The target is a DUF3562 domain-containing protein from Actinomycetes: MDRADEMRALTDVRARLQEHFPQLDADVVEAAVRLAHSELTGPVRDFVPVLVEHAARDRLAFAVRDDTGGGGPTPAAATDG

The starting binder is a nanobody, numbered sequentially along its chain: QVQLQESGGGLVQAGGSLRLSCAASGSISSISEMGWYRQAPGKEREQVAGILSSGIPLYADSVKGRFTISRDNDTVYLQMNSLKPEDTAVYYCAATLRSRRGPTLEPEYWGQGTQVTVSS

Predicted structure:
């Protein structure tokens, strides 16, 4: 995967993440993608978009859950997330 | 055009602390994020921390809990505590502009870099 293809795929990742977290500012979603992309080093470039999406989604999900009382169900008693 | 001026690097013993500063000047109104990247010998450059214009900080997992990014107007600070030899690198201040045409995945402006060396 060359740089142009990687950039295009990461643009799609950001768009999908924004759709999943419509309540988050676009700048927040973009920064999470940028950070996740920066954390992926090494020679395996073909998996970069998938790994970035997973890592950024996890960070954004924690941000939404920690930041609001309206996140998932009761955390102490519930068995689902 | 944005200009970034770093300071505060140096040599410190493991477990010690350093504070990096980065002053931004020029056309800074469009900056969406300022932050710090680092590059160690033989490694790729990586983001360490960033702070959005809204004040929201972000940290790489490798420094979370040890480093704190903060912003005072046009100056961004990185407080680096509990330093380890693995933190030895050239640290670059970087700025990302807000783009109306799509996402910006790489910072557009870079400082010259400041050396941080942590001895064991």
């Amino acid at each position: 995967m060359d740089r142009a293809d990687e950039m295009r795929a990461l643009t799609d990742v950001r768009a999908r993440l924004q759709e999943h977290f419509p309540q988050l500012d676009a700048d927040v979603v973009e920064a999470a993608v940028r950070l996740a992309h920066s954390e992926l080093t090494g020679p395996v470039r073909d998996f970069v978009p998938v790994l970035v999406e997973h890592a950024a989604r996890d960070r954004l999900a924690f941000a939404v859950r920690d930041d609001t009382g309206g996140g998932g169900p009761t955390p102490a008693a519930a068995t689902d997330g | 055009q944005v200009q970034l001026q770093e300071s505060g690097g140096g040599l410190v013993q493991a477990g010690g602390s350093l504070r990096l500063s980065c002053a931004a000047s020029g056309s800074i109104s469009s900056i969406s994020e300022m932050g710090w990247y680092r590059q160690a010998p033989g490694k790729e450059r990586e983001q360490v921390a960033g702070i959005l214009s809204s004040g929201i900080p972000l940290y790489a997992d490798s420094v979370k809990g040890r480093f704190t990014i903060s912003r005072d107007n046009d100056t961004v600070y990185l407080q680096m505590n509990s330093l380890k030899p693995e933190d030895t690198a050239v640290y670059y201040c970087a700025a990302t502009l807000r783009s109306r045409r799509g996402p910006t995945l790489e910072p557009e402006y870079w400082g010259q870099g400041t050396q941080v060396t942590v001895s064991s």

Every structure and change in binding described here is predicted by computation, not measured.

## Variant 1: R98P

The binder's R98, in CDR3, forms a salt bridge with target D27, so what does R98P do? Predicted binding stays about level, and the starting design remains the parent. Proline makes no lasting contact, while binder T104 gains a hydrogen bond to target E30. The bridge seems dispensable.

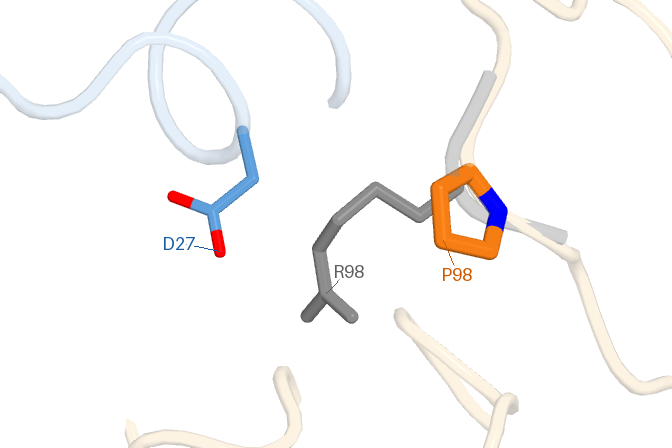
R98P near target D27, with the old side chain gray, the new one orange and target residues blue. In every panel, a dashed line is a polar contact in that particular model; some don't hold up in repeat predictions, and the text doesn't count them.

## Variant 2: E33W+L58G

Binder E33, in CDR1, pairs with target R34, and binder L58, in CDR2, rests against target A31. What follows from E33W+L58G? A large predicted loss. The binder cannot be placed reliably, so the lost charge pair, the added bulk or the missing leucine could each be responsible.

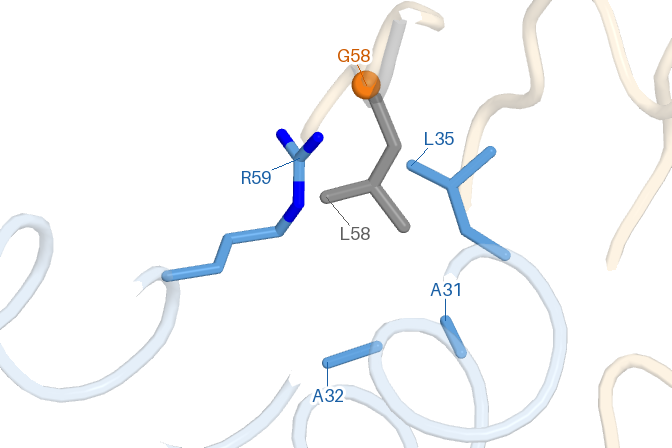
L58G laid onto the parent's pose, with target A31, A32, L35 and R59.

## Variant 3: L58F+L105A

What if L58F+L105A replaces both the leucine against target A31 and the CDR3 leucine against target M7 and L10? The predicted loss is large, with no trustworthy pose. Phenylalanine may crowd its site, or alanine may leave a hydrophobic patch uncovered.

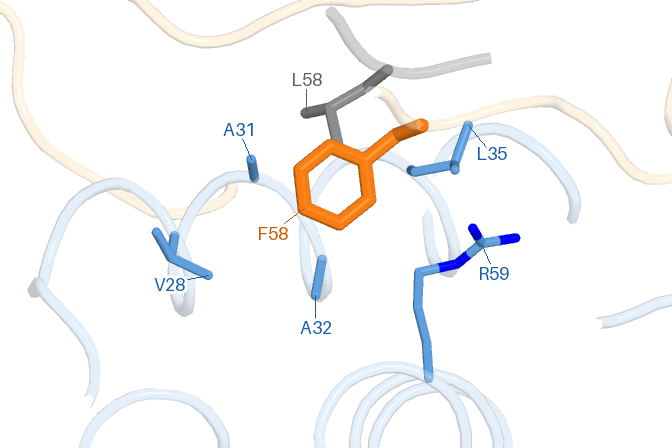
L58F with target V28, A31, A32, L35 and R59.

## Variant 4: L58W

How does L58W fare, changing only the binder's contact with target A31? It brings a large predicted loss by itself. No dependable pose emerges, but tryptophan is plausibly too big to lie against this helix.

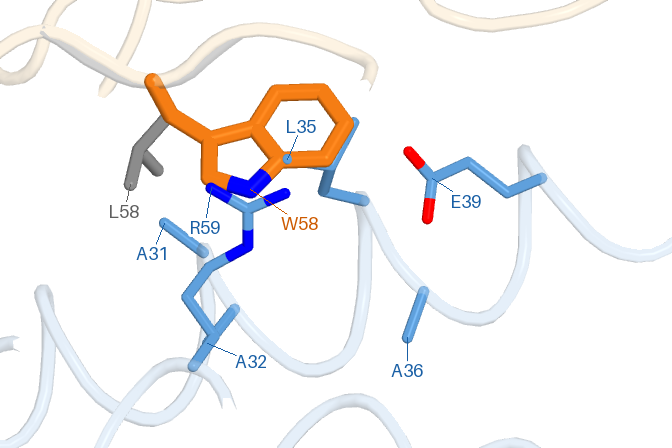
L58W laid onto the parent's pose, with target A31, A32, L35, A36, E39 and R59.

## Variant 5: R101G

Binder R101, in CDR3, has no lasting contact with the target. Does R101G matter? It gives a predicted gain and becomes the parent. Glycine makes no steady contact either, and binder P103 stops touching target R14, so the contacts do not explain the result. Removing a positive charge near R14, or freeing the loop, might help.

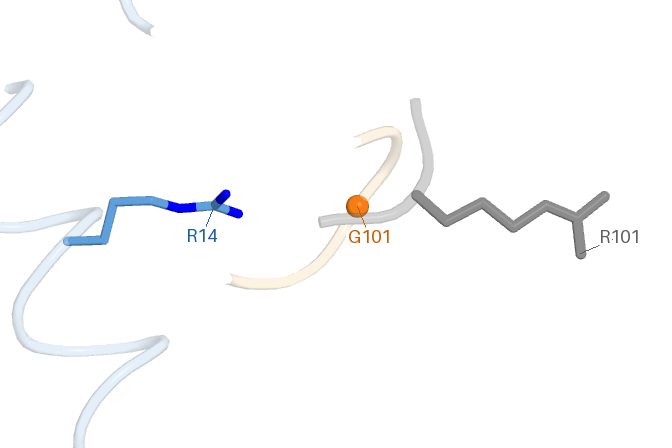
R101G with target R14.

## Variant 6: P103L

Nearby, binder P103 touches target T11. What happens with P103L? The result is a predicted gain, and the mutation is carried forward. Leucine reaches target M7, L10, R14, E30 and V33, probably filling a hydrophobic groove between helices that proline cannot reach into.

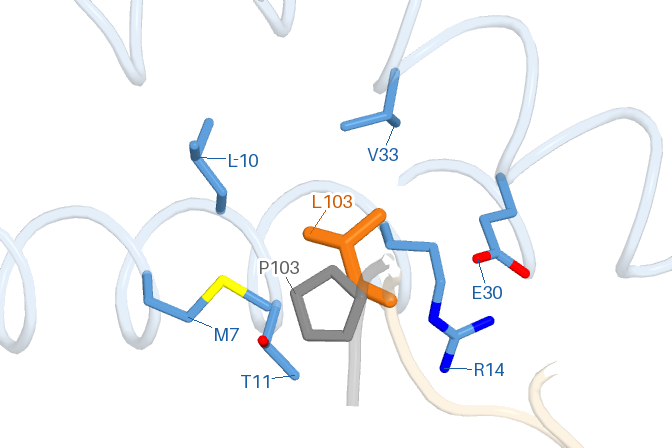
P103L with target M7, L10, T11, R14, E30 and V33.

## Variant 7: L103I

With binder L103 among those target residues, what does its isomer do in L103I? The swap produces a predicted loss. Isoleucine keeps target E30 and V33 and picks up T11, but gives up M7, L10 and R14. Branching next to the backbone seems to suit the groove less well, despite similar hydrophobicity.

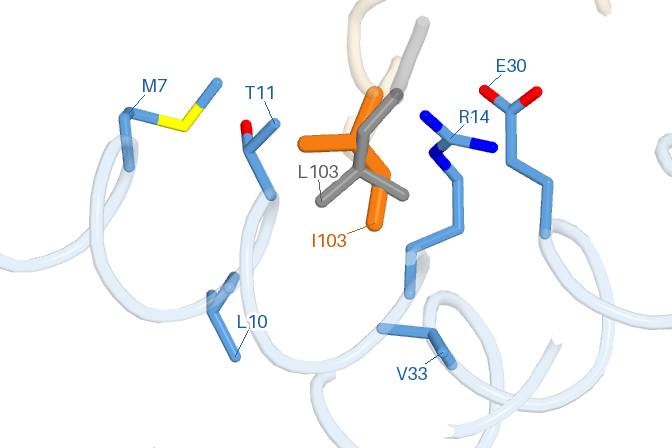
L103I with target M7, L10, T11, R14, E30 and V33.

## Variant 8: L52H+G101S

In the current parent, CDR2's L52 touches target D27, V28 and A31, and the backbone of binder G101 now hydrogen-bonds to target R14. What comes of L52H+G101S? A predicted loss. Histidine trades target A31 for D25, and serine lacks the R14 bond. Either added polarity at 52 or reduced backbone freedom at 101 could be the cause.

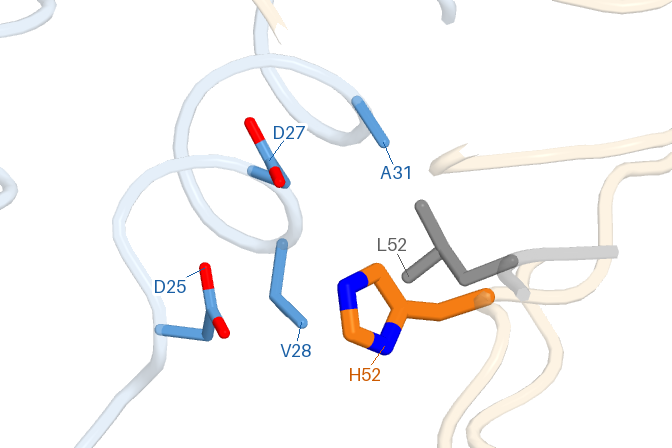
L52H with target D25, D27, V28 and A31.

## Variant 9: T96D

Binder T96, in CDR3, lies against target R34. How does an opposite charge fare there, in T96D? It yields a predicted loss, although aspartate forms a salt bridge with R34. Binder S99 gains contacts with target A26 and D27, while binder L103 loses target R14. Since binder E33 already pairs with R34, a second acid may not repay the cost of shedding its water.

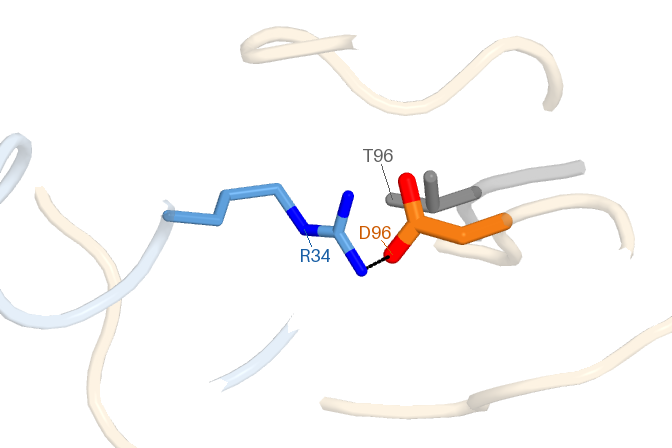
T96D with target R34.

## Variant 10: L58V

What if L58V shortens the binder's leucine against target A31? A predicted loss follows. Valine touches target L35 instead, and binder S32 loses target D27. Considered alongside L58W, this suggests a site suited to leucine's size and shape.

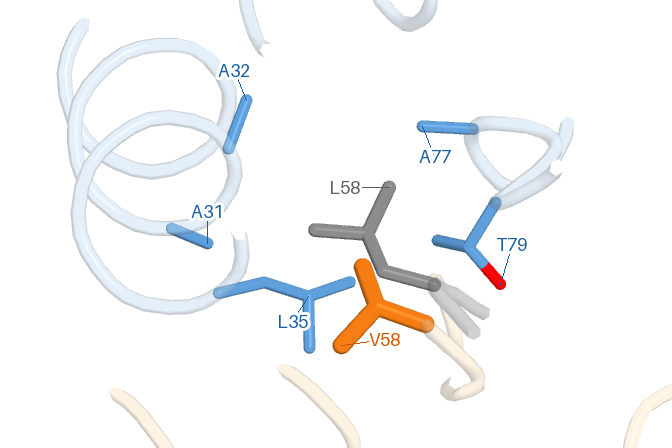
L58V with target residues including A31, A32 and L35.

## Variant 11: L52V+T96V

Binder L52 meets target D27, V28 and A31, while binder T96 meets target R34. What does L52V+T96V bring? The pair earns a predicted gain and becomes the parent. V52 keeps target D27 and V28 but not A31, and V96 stays against R34. No added contact explains the gain. Valine may suit the arginine's hydrocarbon stem, but neither mutation can be credited alone.

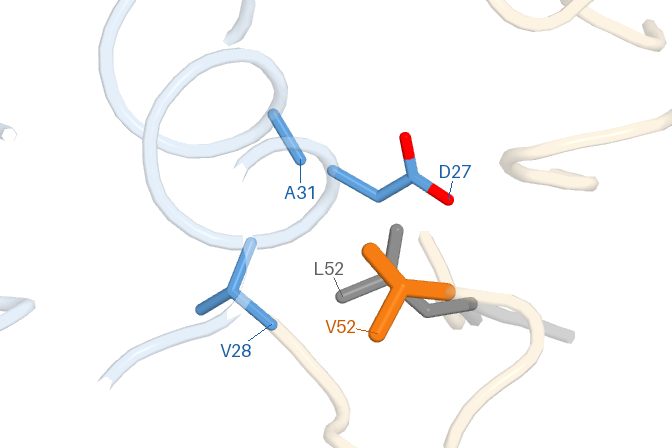
L52V with target D27, V28 and A31.

## Variant 12: S54N

Binder S54, in CDR2, only grazes target D25 and V28. Does S54N shift the balance? The prediction hardly moves, and the parent stays. Asparagine brushes the same residues, as might be expected at the rim of an interface.

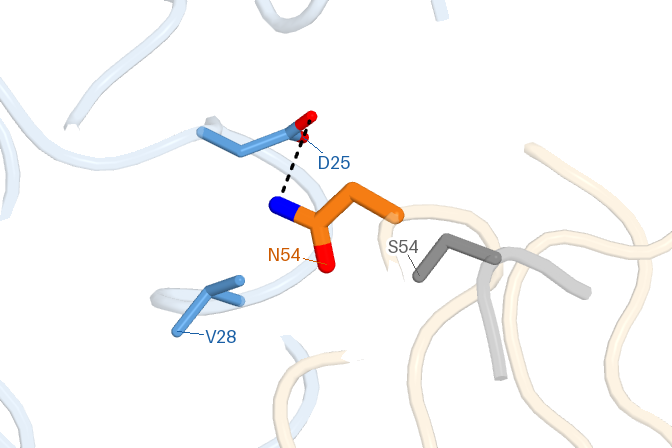
S54N with target D25 and V28.

## Variant 13: S32Y+S54E

Binder S32, in CDR1, sits against target D27, and binder S54 skims target D25 and V28. How does S32Y+S54E turn out? It causes a large predicted loss. Tyrosine keeps D27 and adds hydrogen bonds to target E30 and R34, but E54 finds no steady partner, and binder G101 loses its bond to target R14. Tyrosine's bulk may shift the binder, or target D25 and D27 may repel the glutamate.

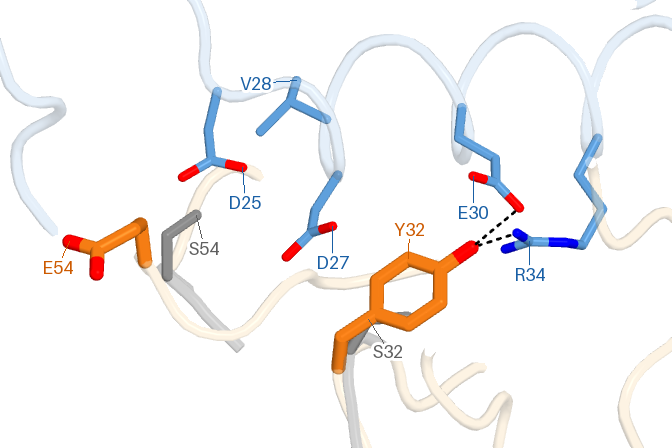
S32Y+S54E with target D25, D27, V28, E30 and R34.

## Variant 14: R98K

What happens when R98K puts lysine in place of the arginine bridging to target D27? There is no clear predicted gain or loss, so arginine stays. Lysine only brushes D27, and binder G102 loses a backbone bond to target R14, while binder L58 and K64 gain contacts. As with proline, the bridge appears to matter little.

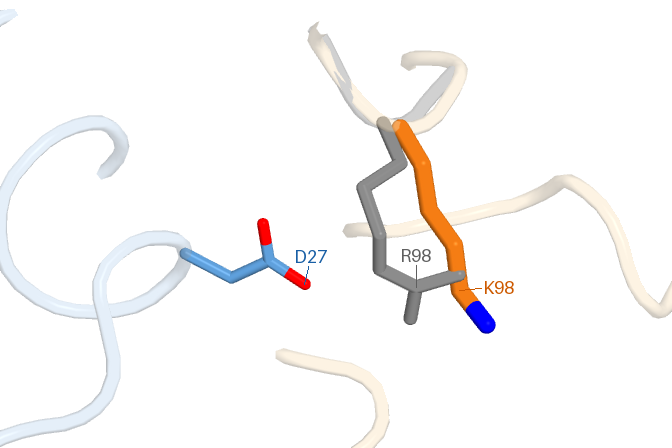
R98K with target D27.

## Variant 15: S32P

How does S32P play out, replacing the binder's serine against target D27? It comes out as a predicted loss. Proline scarcely reaches D27, and binder G101 loses its bond to target R14, though binder E33 gains target A31. The rigid ring may reshape CDR1.

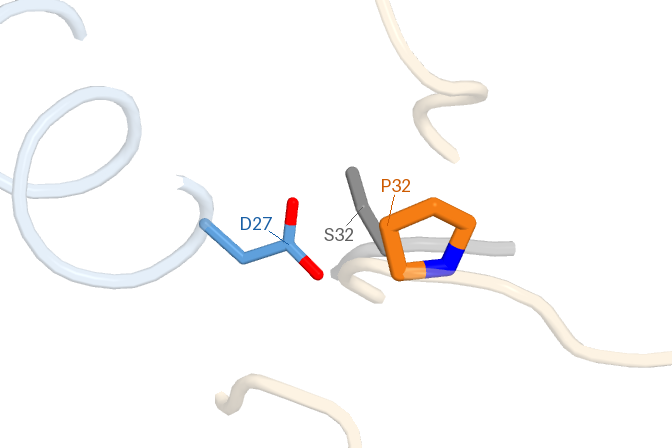
S32P with target D27.

## Variant 16: R98K+S99G

Binder R98 pairs with target D27, and binder S99 hydrogen-bonds to target E30. What does R98K+S99G do? Predicted binding is essentially unchanged, and the parent is retained. Both interactions fade, as do backbone bonds to target R14 and E39, while binder L58 gains target A32. These polar links may be worth little more than the bonds to water that replace them.

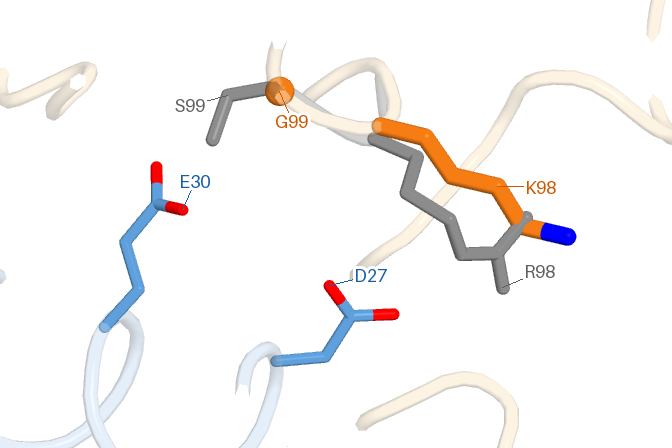
R98K+S99G with target D27 and E30.

## Variant 17: L105K

Binder L105 now lies against target M7, L10 and H37. What is the effect of L105K? A predicted loss. Lysine keeps only M7, which binder L103 stops touching. A charged tip probably sits poorly on this largely hydrophobic patch.

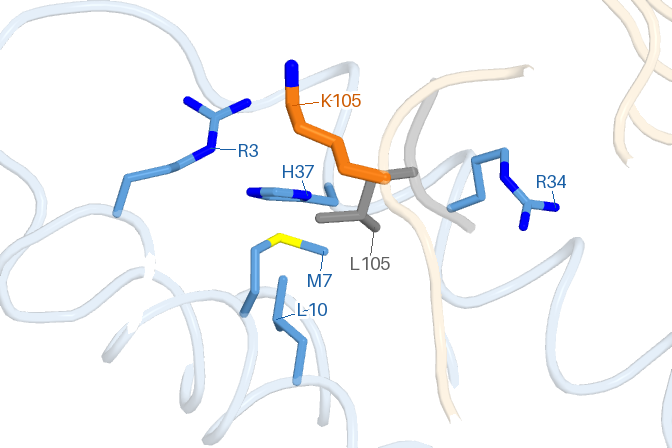
L105K with target R3, M7, L10, R34 and H37.

## The resulting design

The best design carries L52V+T96V+R101G+P103L. It shows a large predicted gain over the start, and its interface is modelled with moderate confidence.

Its sequence is: QVQLQESGGGLVQAGGSLRLSCAASGSISSISEMGWYRQAPGKEREQVAGIVSSGIPLYADSVKGRFTISRDNDTVYLQMNSLKPEDTAVYYCAAVLRSRGGLTLEPEYWGQGTQVTVSS

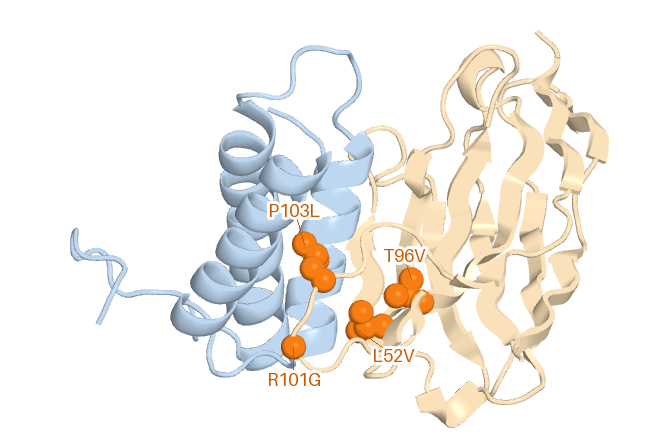
The final complex, with the target pale blue, the binder pale orange and side chains that differ from the start as orange spheres.

## What this target wants

The predictions favor well-fitted aliphatic side chains against the target's helices. In CDR3, leucines at 103 and 105 cover the patch around target M7, L10 and V33. In CDR2, leucine at 58 suits target A31 better than valine or tryptophan does. Valines at binder 52 and 96, against target V28 and R34, are favored as a pair, and glycine is preferred to arginine at binder 101.

Among the binder's polar residues, the predictions favor keeping the small S32 against target D27. Binder E33 retains its salt bridge to target R34, though no variant isolates its value. Binder 98 and 99 tolerate the replacements tried, and 54 accepts asparagine.

The predictions argue against tryptophan at binder 58, proline at 32, aspartate at 96, isoleucine or proline at 103, lysine at 105, and the combinations S32Y+S54E and L52H+G101S. On this surface, they reward hydrophobic fit more reliably than an extra salt bridge or hydrogen bond.